The surface this nanobody covers on 5-formyltetrahydrofolate cyclo-ligase, from Sphingomonas, takes in the end of a helix, some largely nonpolar strands and the loops around them, including the chain's tail.

Target: ARRVLDHITPGAVVALYHALPDELDPAPLAGILAARGHALALPQVAPDHVTMRFVAWQPGDPLIRAEFGLLHPAAGHEVAPTIVLTPLVGFDRAGRRVGQGAGHYDRAFAALPGAVRIGYAWSVQETDAVPHDPWDVGLHAIVTEREWIGVETVA

Starting nanobody: QVQLVESGGGVVQAGGSLRLSCAASGSISGFNRMAWYRQAPGNVRRLVAAIYTILGITNYEDSVRGRFTISRDNAENTVSLQMNSLKPEDTAIYYCNVIKPDPSRGTQISSWGQGTQVTVSS

This is the structural model for those sequences.
């Protein structure tokens, strides 16, 4: 959390996520970012279960449950985030990640080449090497409870 | 609509240096990302270097890391690529690219220059 705050300039639009039980929960960070005046967003998967967009949100805004138990803001407009905090199952120091398997973040990243991609993870989620394909979109950095890992070569 | 003009290309001997420049028609302070791409004959256009306004992140293709440096100059409204220790493999058309927000659509707009040729002779 502290590492992300050290690098954010005014005017950022930071996409967070609603954490699953084993994921690092960005909710405390959301409160701090909102208090500093940054715009926030949460992901919303469209009814087609393929398309994911980011919707403006602030802590305290109501959430609604969509199909399959997904939570998204009750109201808000689509935004193009400048920073995307990315949940993951595992990562390596080359910026590769393993997600939940649906490919939503990879597709979102392809549509948002101007966004900085940051893995938000527990240190125990690190692995020696994540298998990858040429089309996988890498992370620019990973932040854990212990460190910021900058990735100099990102696909 | 942003217009981009690249300059600084040319012919250089292996081991030499060139500095590419990209002048933008609008203020670069509003851009999310500025980048250089290159396209060698018979190949697809590939990212060489990028600089992000948020967080100050730069990243580079593996083959140019340590030799190329991307930088921006807000006062001159330019993005530059300093290319050192040039190799024949660096021969390509180099394109400037910028990405800015499109808040009316909640998306991003990508703009490209027309390219500048870099030729590195052995």
């Amino acid at each position: 959390a502290r590492r992300v705050l050290d690098h954010i300039t005014p005017g950022a639009v930071v996409a967070l996520y609603h954490a699953l039980p084993d994921e690092l929960d960005p909710a405390p960070l959301a409160g701090i970012l909102a208090a500093r005046g940054h715009a926030l967003a949460l992901p919303q998967v469209a009814p087609d279960h393929v398309t994911m967009r980011f919707v403006a949100w602030q802590p305290g805004d109501p959430l609604i449950r969509a199909e399959f138990g997904l939570l998204h803001p009750a109201a808000g407009h689509e935004v193009a985030p400048t920073i995307v905090l990315t949940p993951l199952v595992g990562f390596d120091r080359a910026g590769r990640r393993v997600g939940q398997g649906a490919g939503h973040y990879d597709r979102a990243f392809a549509a948002l080449p101007g966004a900085v991609r940051i893995g938000y993870a527990w240190s125990v989620q690190e692995t020696d090497a994540v298998p990858h394909d040429p089309w996988d979109v890498g992370l620019h950095a990973i932040v854990t409870e212990r460190e910021w890992i900058g990735v100099e070569t990102v696909a | 609509q942003v217009q981009l003009v690249e300059s600084g290309g040319g012919v250089v001997q292996a081991g030499g240096s060139l500095r590419l420049s990209c002048a933008a028609s609008g203020s670069i302070s509003g851009f999310n990302r500025m980048a250089w791409y290159r396209q060698a004959p018979g190949n697809v256009r590939r990212l060489v270097a990028a600089i992000y306004t948020i967080l100050g992140i730069t990243n580079y293709e593996d083959s140019v890391r340590g030799r190329f440096t991307i930088s921006r100059d807000n006062a001159e409204n330019t993005v530059s690529l300093q290319m050192n220790s040039l190799k024949p493999e660096d021969t390509a058309i180099y394109y400037c690219n910028v990405i800015k927000p499109d808040p009316s659509r909640g998306t991003q707009i990508s703009s490209w220059g027309q390219g500048t040729q870099v030729t590195v002779s052995s």

All structures and outcomes here are computed, with nothing measured at the bench. Numbering runs sequentially along each chain, not by an antibody scheme. Mutations are always in the nanobody, and each mutant is built on and compared with the parent sequence, the best design so far.

What does I54D/N59R do? In CDR2, I54 rests against target A12, T82 and I83, while N59 touches target V154.

Prediction: The mutant ranks better and becomes the parent sequence. D54 hydrogen-bonds to the side chain and backbone of target T9. R59 forms a salt bridge with target E152 and hydrogen-bonds to the backbone of target H140, V151 and V154. Both seem to find polar partners the old residues left unused, though their shares cannot be separated.

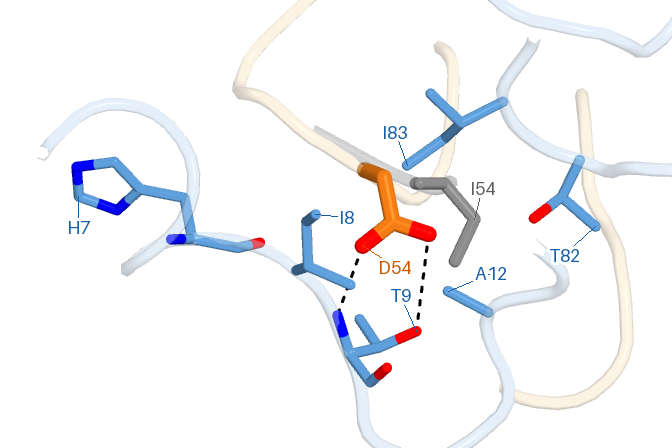
I54D beside target T9, A12 and I83, with the old side chain gray, the new one orange and the target's residues blue. Only one of the repeated predictions is pictured each time, with dashes for its possible hydrogen bonds; a bond that most other predictions lack is treated as absent in the text.

How does L55M/R59K fare? L55, in CDR2, sits among target V4, I8, I83, I118 and W148, and R59 pairs with target E152 and nearby backbone.

Prediction: A large predicted loss. M55 keeps most of the nonpolar contacts and adds a backbone hydrogen bond to target H7, but K59 makes neither the salt bridge nor arginine's hydrogen bonds. Positive charge alone may be no substitute for arginine's broad, hydrogen-donating tip.

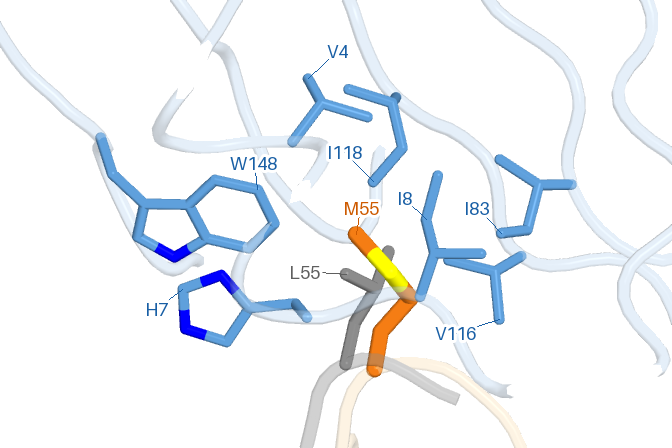
L55M among target V4, I83, I118 and W148.

What comes of N32F/Y52L/I99F? N32, in CDR1, touches target T82 and G114. Y52, in CDR2, lies along target G114 to V116 and hydrogen-bonds to P113 and H140 there. I99, in CDR3, meets target P113 and G114.

Prediction: It ranks far worse, and the model cannot place the nanobody reliably. Two new rings may crowd the target's P113–G114 loop, while leucine gives up tyrosine's ring and hydroxyl.

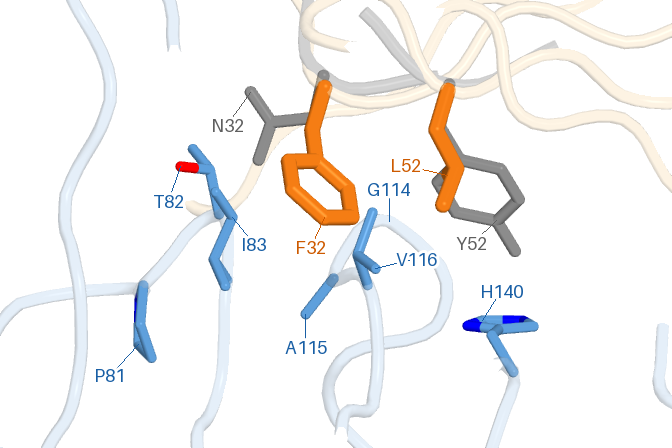
Y52L and N32F laid onto the parent's pose, near target T82, G114 and H140.

What about D54L/P101M? D54 hydrogen-bonds to target T9, and P101, in CDR3, only grazes target A80 and T82.

Prediction: The predicted loss is large. L54 keeps a hydrogen bond to target T9 through its backbone, but its side chain can make none. M101 reaches target A80, G114 and A115, while nanobody N32 loses its contacts. Either the polar loss or the rearrangement could be responsible.

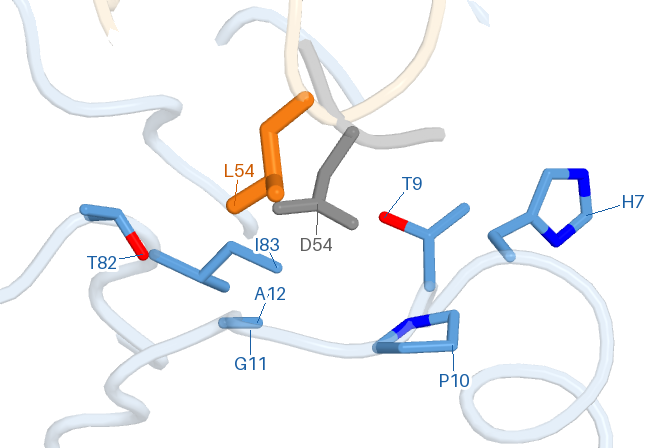
D54L near target T9, A12, T82 and I83.

Where does N32Q/Q108I land? N32 lies against target T82 and G114. Q108, in CDR3, touches target L112 and hydrogen-bonds to the target's G114 backbone.

Prediction: This mutant ranks far worse, with no dependable binding geometry. Isoleucine's side chain cannot make that hydrogen bond, and a longer residue at 32 may fit poorly.

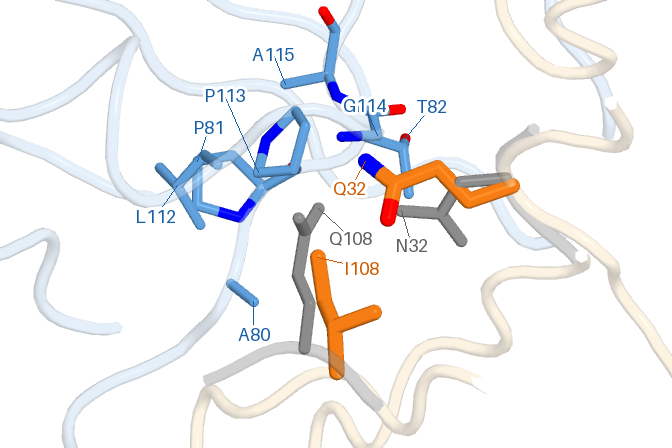
Q108I and N32Q laid onto the parent's pose, near target T82, L112 and G114.

What is the effect of R33N/D54E/T107E? R33, in CDR1, brushes target P113 and G114, D54 bonds to target T9, and T107, in CDR3, skims target A80.

Prediction: A large loss is predicted, and the complex is uncertain. Glutamate may be too long to hold target T9 as aspartate does, though the overall shift toward negative charge could also matter.

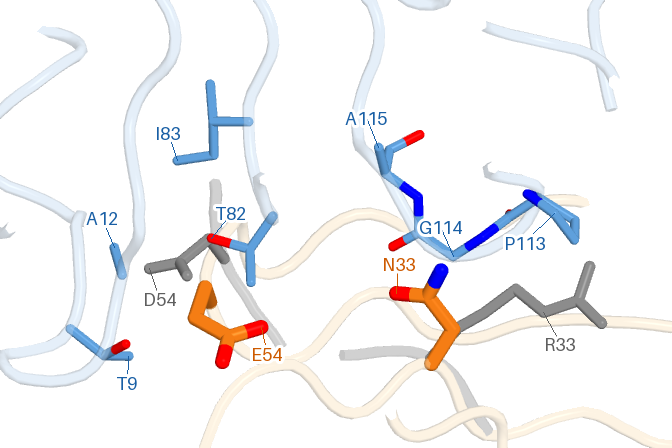
D54E and R33N laid onto the parent's pose, near target T9, P113 and G114.

How does Y52K/T53D/G106F compare? Y52 spans target P113 to V116 and H140. T53, in CDR2, makes faint contact with target T9, as does G106, in CDR3, with target E78 to A80.

Prediction: It ranks far worse, and no placement is trustworthy. Lysine probably covers this patch less well than a ring, and replacing glycine may restrict CDR3.

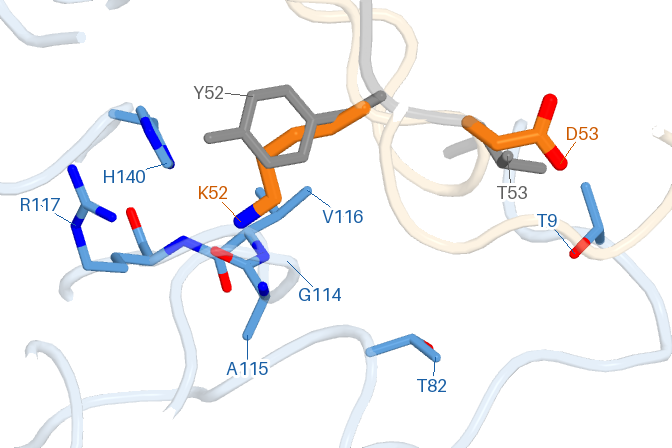
Y52K and T53D laid onto the parent's pose, near target T9, V116 and H140.

What happens with N32Y/R59M/Q108A? N32 touches target T82 and G114, R59 grips the target's tail around E152, and Q108 bonds to target G114.

Prediction: The result is a large predicted loss, without a credible docked structure. Methionine and alanine lack the polar groups their predecessors use, a plausible cause, and tyrosine at 32 adds bulk.

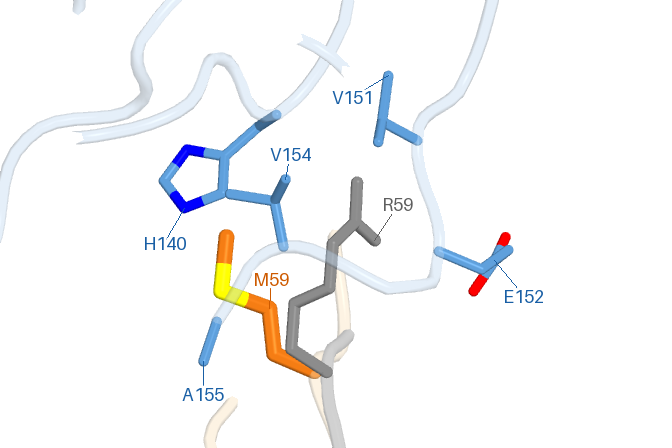
R59M laid onto the parent's pose, near target H140, E152 and V154.

What does D54L/I57Y/G106S bring? D54 bonds to target T9, I57 in CDR2 leans on target V116, and G106 lies at the fringe near target E78 to A80.

Prediction: The mutant ranks far worse, and its position on the target is unresolved. Both mutants carrying L54 fare poorly, which suggests a polar side chain belongs there, but neither tests it alone.

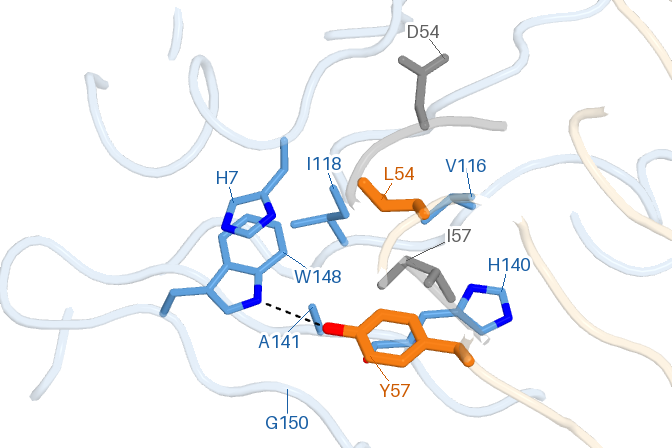
The D54L/I57Y mutations, with target V116, I118, H140 and W148 drawn.

How does N32T/P101K/T107Y turn out? N32 meets target T82 and G114. P101 is just within reach of target A80 and T82, and T107 of target A80.

Prediction: A large predicted loss, with no reliable pose. The parent's light contacts do little to explain it, although removing proline may alter the shape of CDR3.

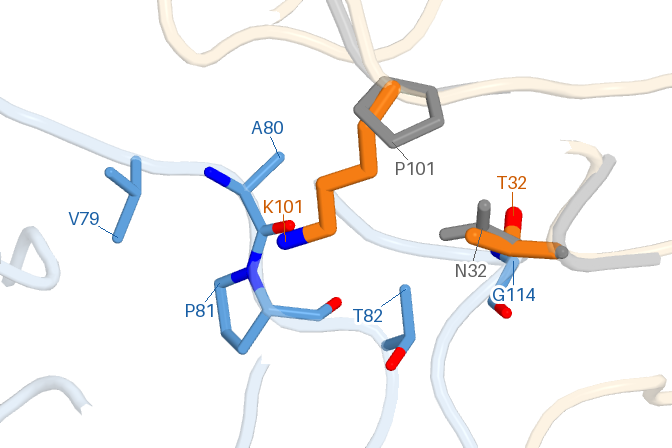
P101K and N32T laid onto the parent's pose, near target A80, T82 and G114.

What follows from L55F/T58I/T107S? L55 occupies the nonpolar patch around target I83 and I118. T58, in CDR2, grazes target E152, and T107 grazes target A80.

Prediction: A predicted gain makes this the new parent sequence. F55 keeps leucine's partners, adds target H7 and V116, and forms a backbone hydrogen bond with that histidine. I58 and S107 stay peripheral. Fuller packing at 55 is a plausible reason, but the mutation is not isolated.

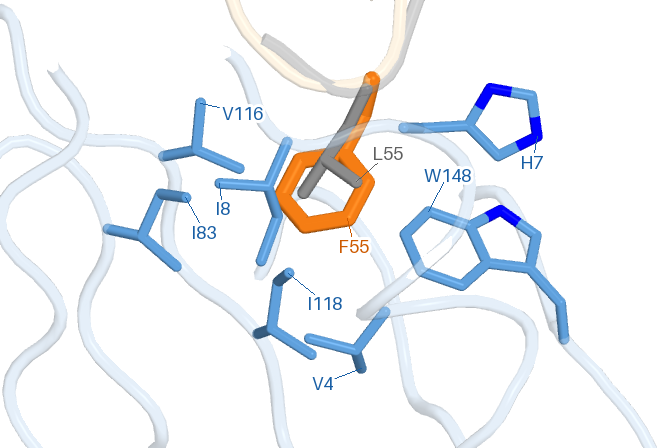
L55F among target V4, H7, V116, I118 and W148.

What does Y52F/D54S/Q108Y do? Y52 hydrogen-bonds to target H140, D54 to target T9, and Q108, beside target L112, to the target's G114 backbone.

Prediction: It ranks about the same, so the parent sequence stays. F52 keeps the packing but loses the hydrogen bond, while S54 still bonds to target T9. Y108 spreads over target A80 and L112 to G114 and bonds to the backbone of target P81 and A115. Gains and losses may cancel.

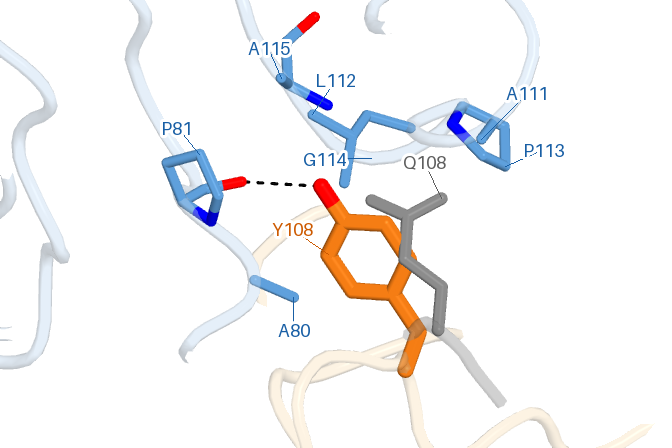
Q108Y near target A80, P81, L112 and G114.

How does Y52R/F55G/P101L fare? Y52 covers target G114 to V116 and H140, F55 fills the patch around target I83 and I118, and P101 now touches target T82.

Prediction: It ranks far worse, and the model finds no convincing complex. Glycine leaves the nonpolar patch bare and arginine replaces a well-seated ring, so either could be costly.

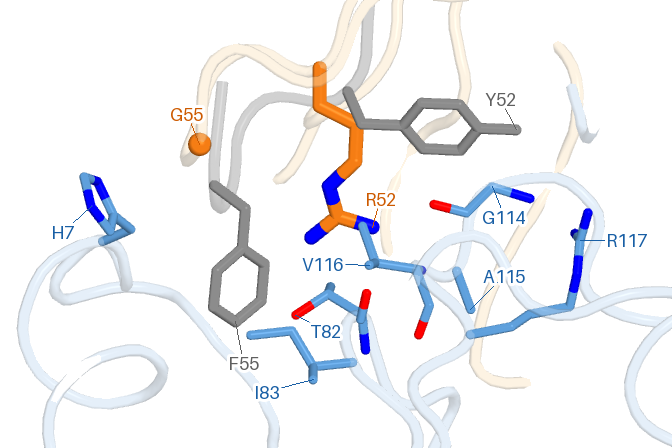
F55G and Y52R laid onto the parent's pose, near target H7, I83 and V116.

What about N32S/F55Y/I99L? N32 touches target T82 and now bonds to the target's G114 backbone. F55 sits among target V4, I83, I118 and their neighbors, and I99 meets target P113 and G114.

Prediction: These modest substitutions give a large predicted loss and an uncertain pose. Tyrosine may push a hydroxyl into nonpolar surroundings. However, every mutant that alters N32 fares poorly, so serine is also a suspect.

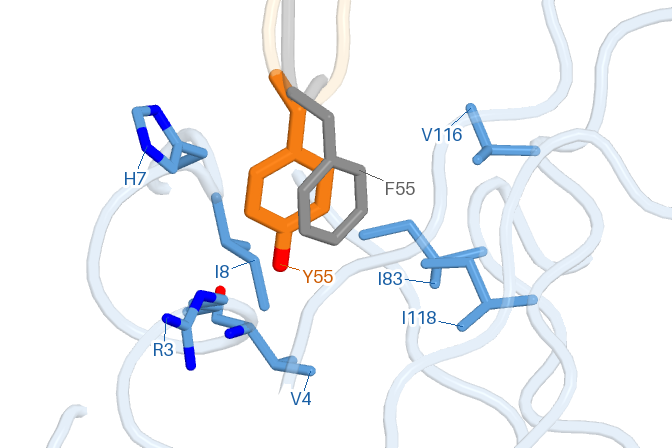
F55Y laid onto the parent's pose, among target V4, I83, V116 and I118.

Where does Y52F/D54S land? The hydroxyl-bearing Y52 bonds to target H140, and D54 bonds to target T9.

Prediction: The pair ranks far worse. F52 loses its hydrogen bond, and here S54 loses those to target T9 as well. The only sequence difference from Y52F/D54S/Q108Y, which holds level, is at 108, so Y108 is predicted to help substantially in this background.

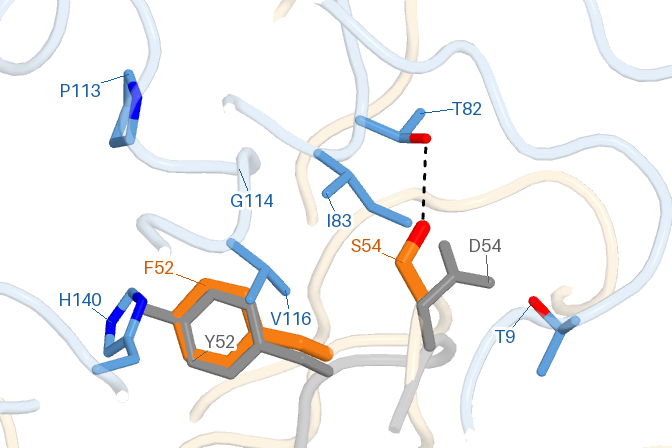
Y52F and D54S near target T9, G114, V116 and H140.

What comes of Y52G/I99Y/P101L? Y52 lies over target G114 to V116 and H140, I99 against target P113 and G114, and P101 against target T82.

Prediction: The loss is predicted to be large, and the binding mode is unclear. Glycine removes the ring's packing at 52, while tyrosine at 99 may crowd the target loop.

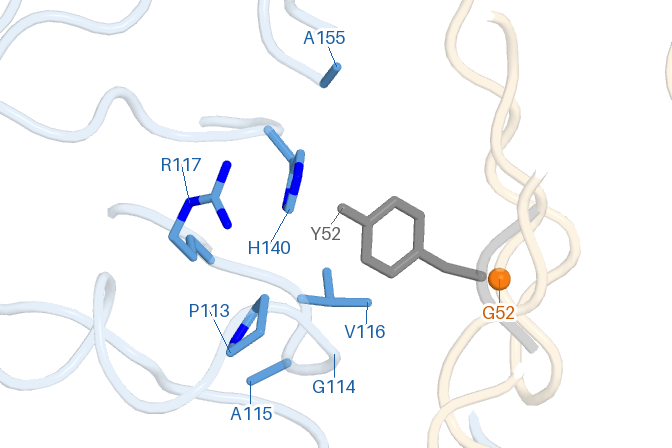
Y52G laid onto the parent's pose, near target G114, V116 and H140.

What happens with F55L/I99V/Q108Y? F55 fills the nonpolar patch out to target I8 and W148, I99 touches target P113 and G114, and Q108 meets target L112 and bonds to the target's G114.

Prediction: The mutant ranks better and becomes the parent sequence. L55 gives up target I8 and W148 but keeps its other partners and the backbone bond to target H7. V99 retains only target P113. Y108 covers target A80 and L112 to G114 and bonds to the target's P81 backbone. Given the earlier comparison, Y108 is the likeliest contributor, though it is not isolated here.

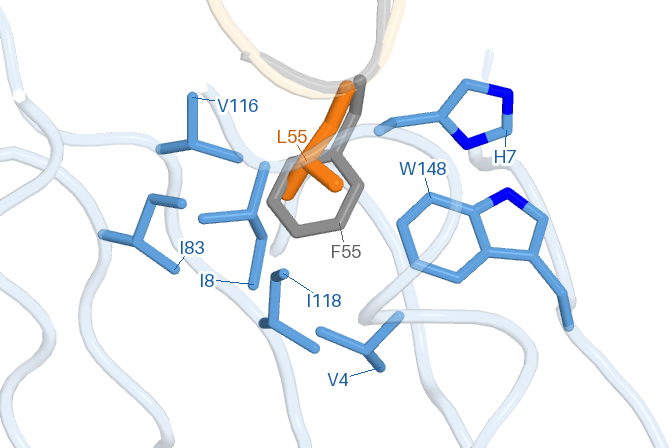
F55L among target V4, H7, I83, V116 and I118.

That mutant is the best overall, ranking far better than the start with a confidently modelled interface. It carries I54D/T58I/N59R/I99V/T107S/Q108Y, with position 55 back to leucine.

Final nanobody: QVQLVESGGGVVQAGGSLRLSCAASGSISGFNRMAWYRQAPGNVRRLVAAIYTDLGIIRYEDSVRGRFTISRDNAENTVSLQMNSLKPEDTAIYYCNVVKPDPSRGSYISSWGQGTQVTVSS

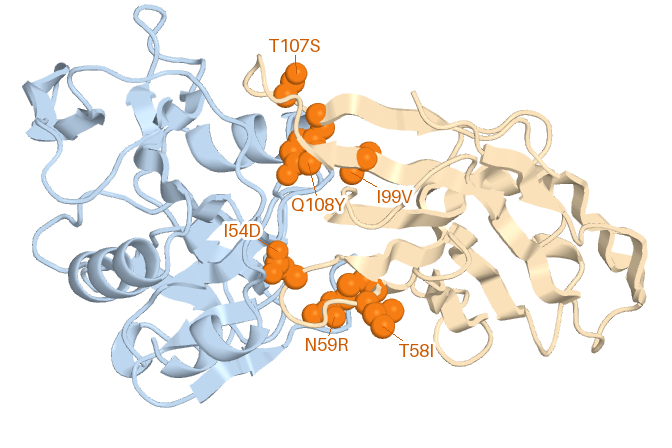
The whole final complex, with the target pale blue, the nanobody pale orange and side chains that differ from the start as orange spheres.

The predictions favor a nonpolar center flanked by polar anchors. At nanobody position 55, leucine or phenylalanine suits the patch formed by target V4, I83, V116 and I118. Aspartate at 54 engages target T9, and arginine at 59 holds target E152 and the nearby backbone. Along the target's L112 to V116 stretch, they favor tyrosine at 52 and 108, asparagine at 32, and valine or isoleucine at 99. Positions 58 and 107 contribute little direct contact.

The predictions argue against losing the ring at 52, putting glycine or tyrosine at 55, making 54 nonpolar or longer, replacing R59 even with lysine, adding rings at 32 or 99, and removing P101. Each of these comes from mutants with several changes, so they are leanings rather than proven rules.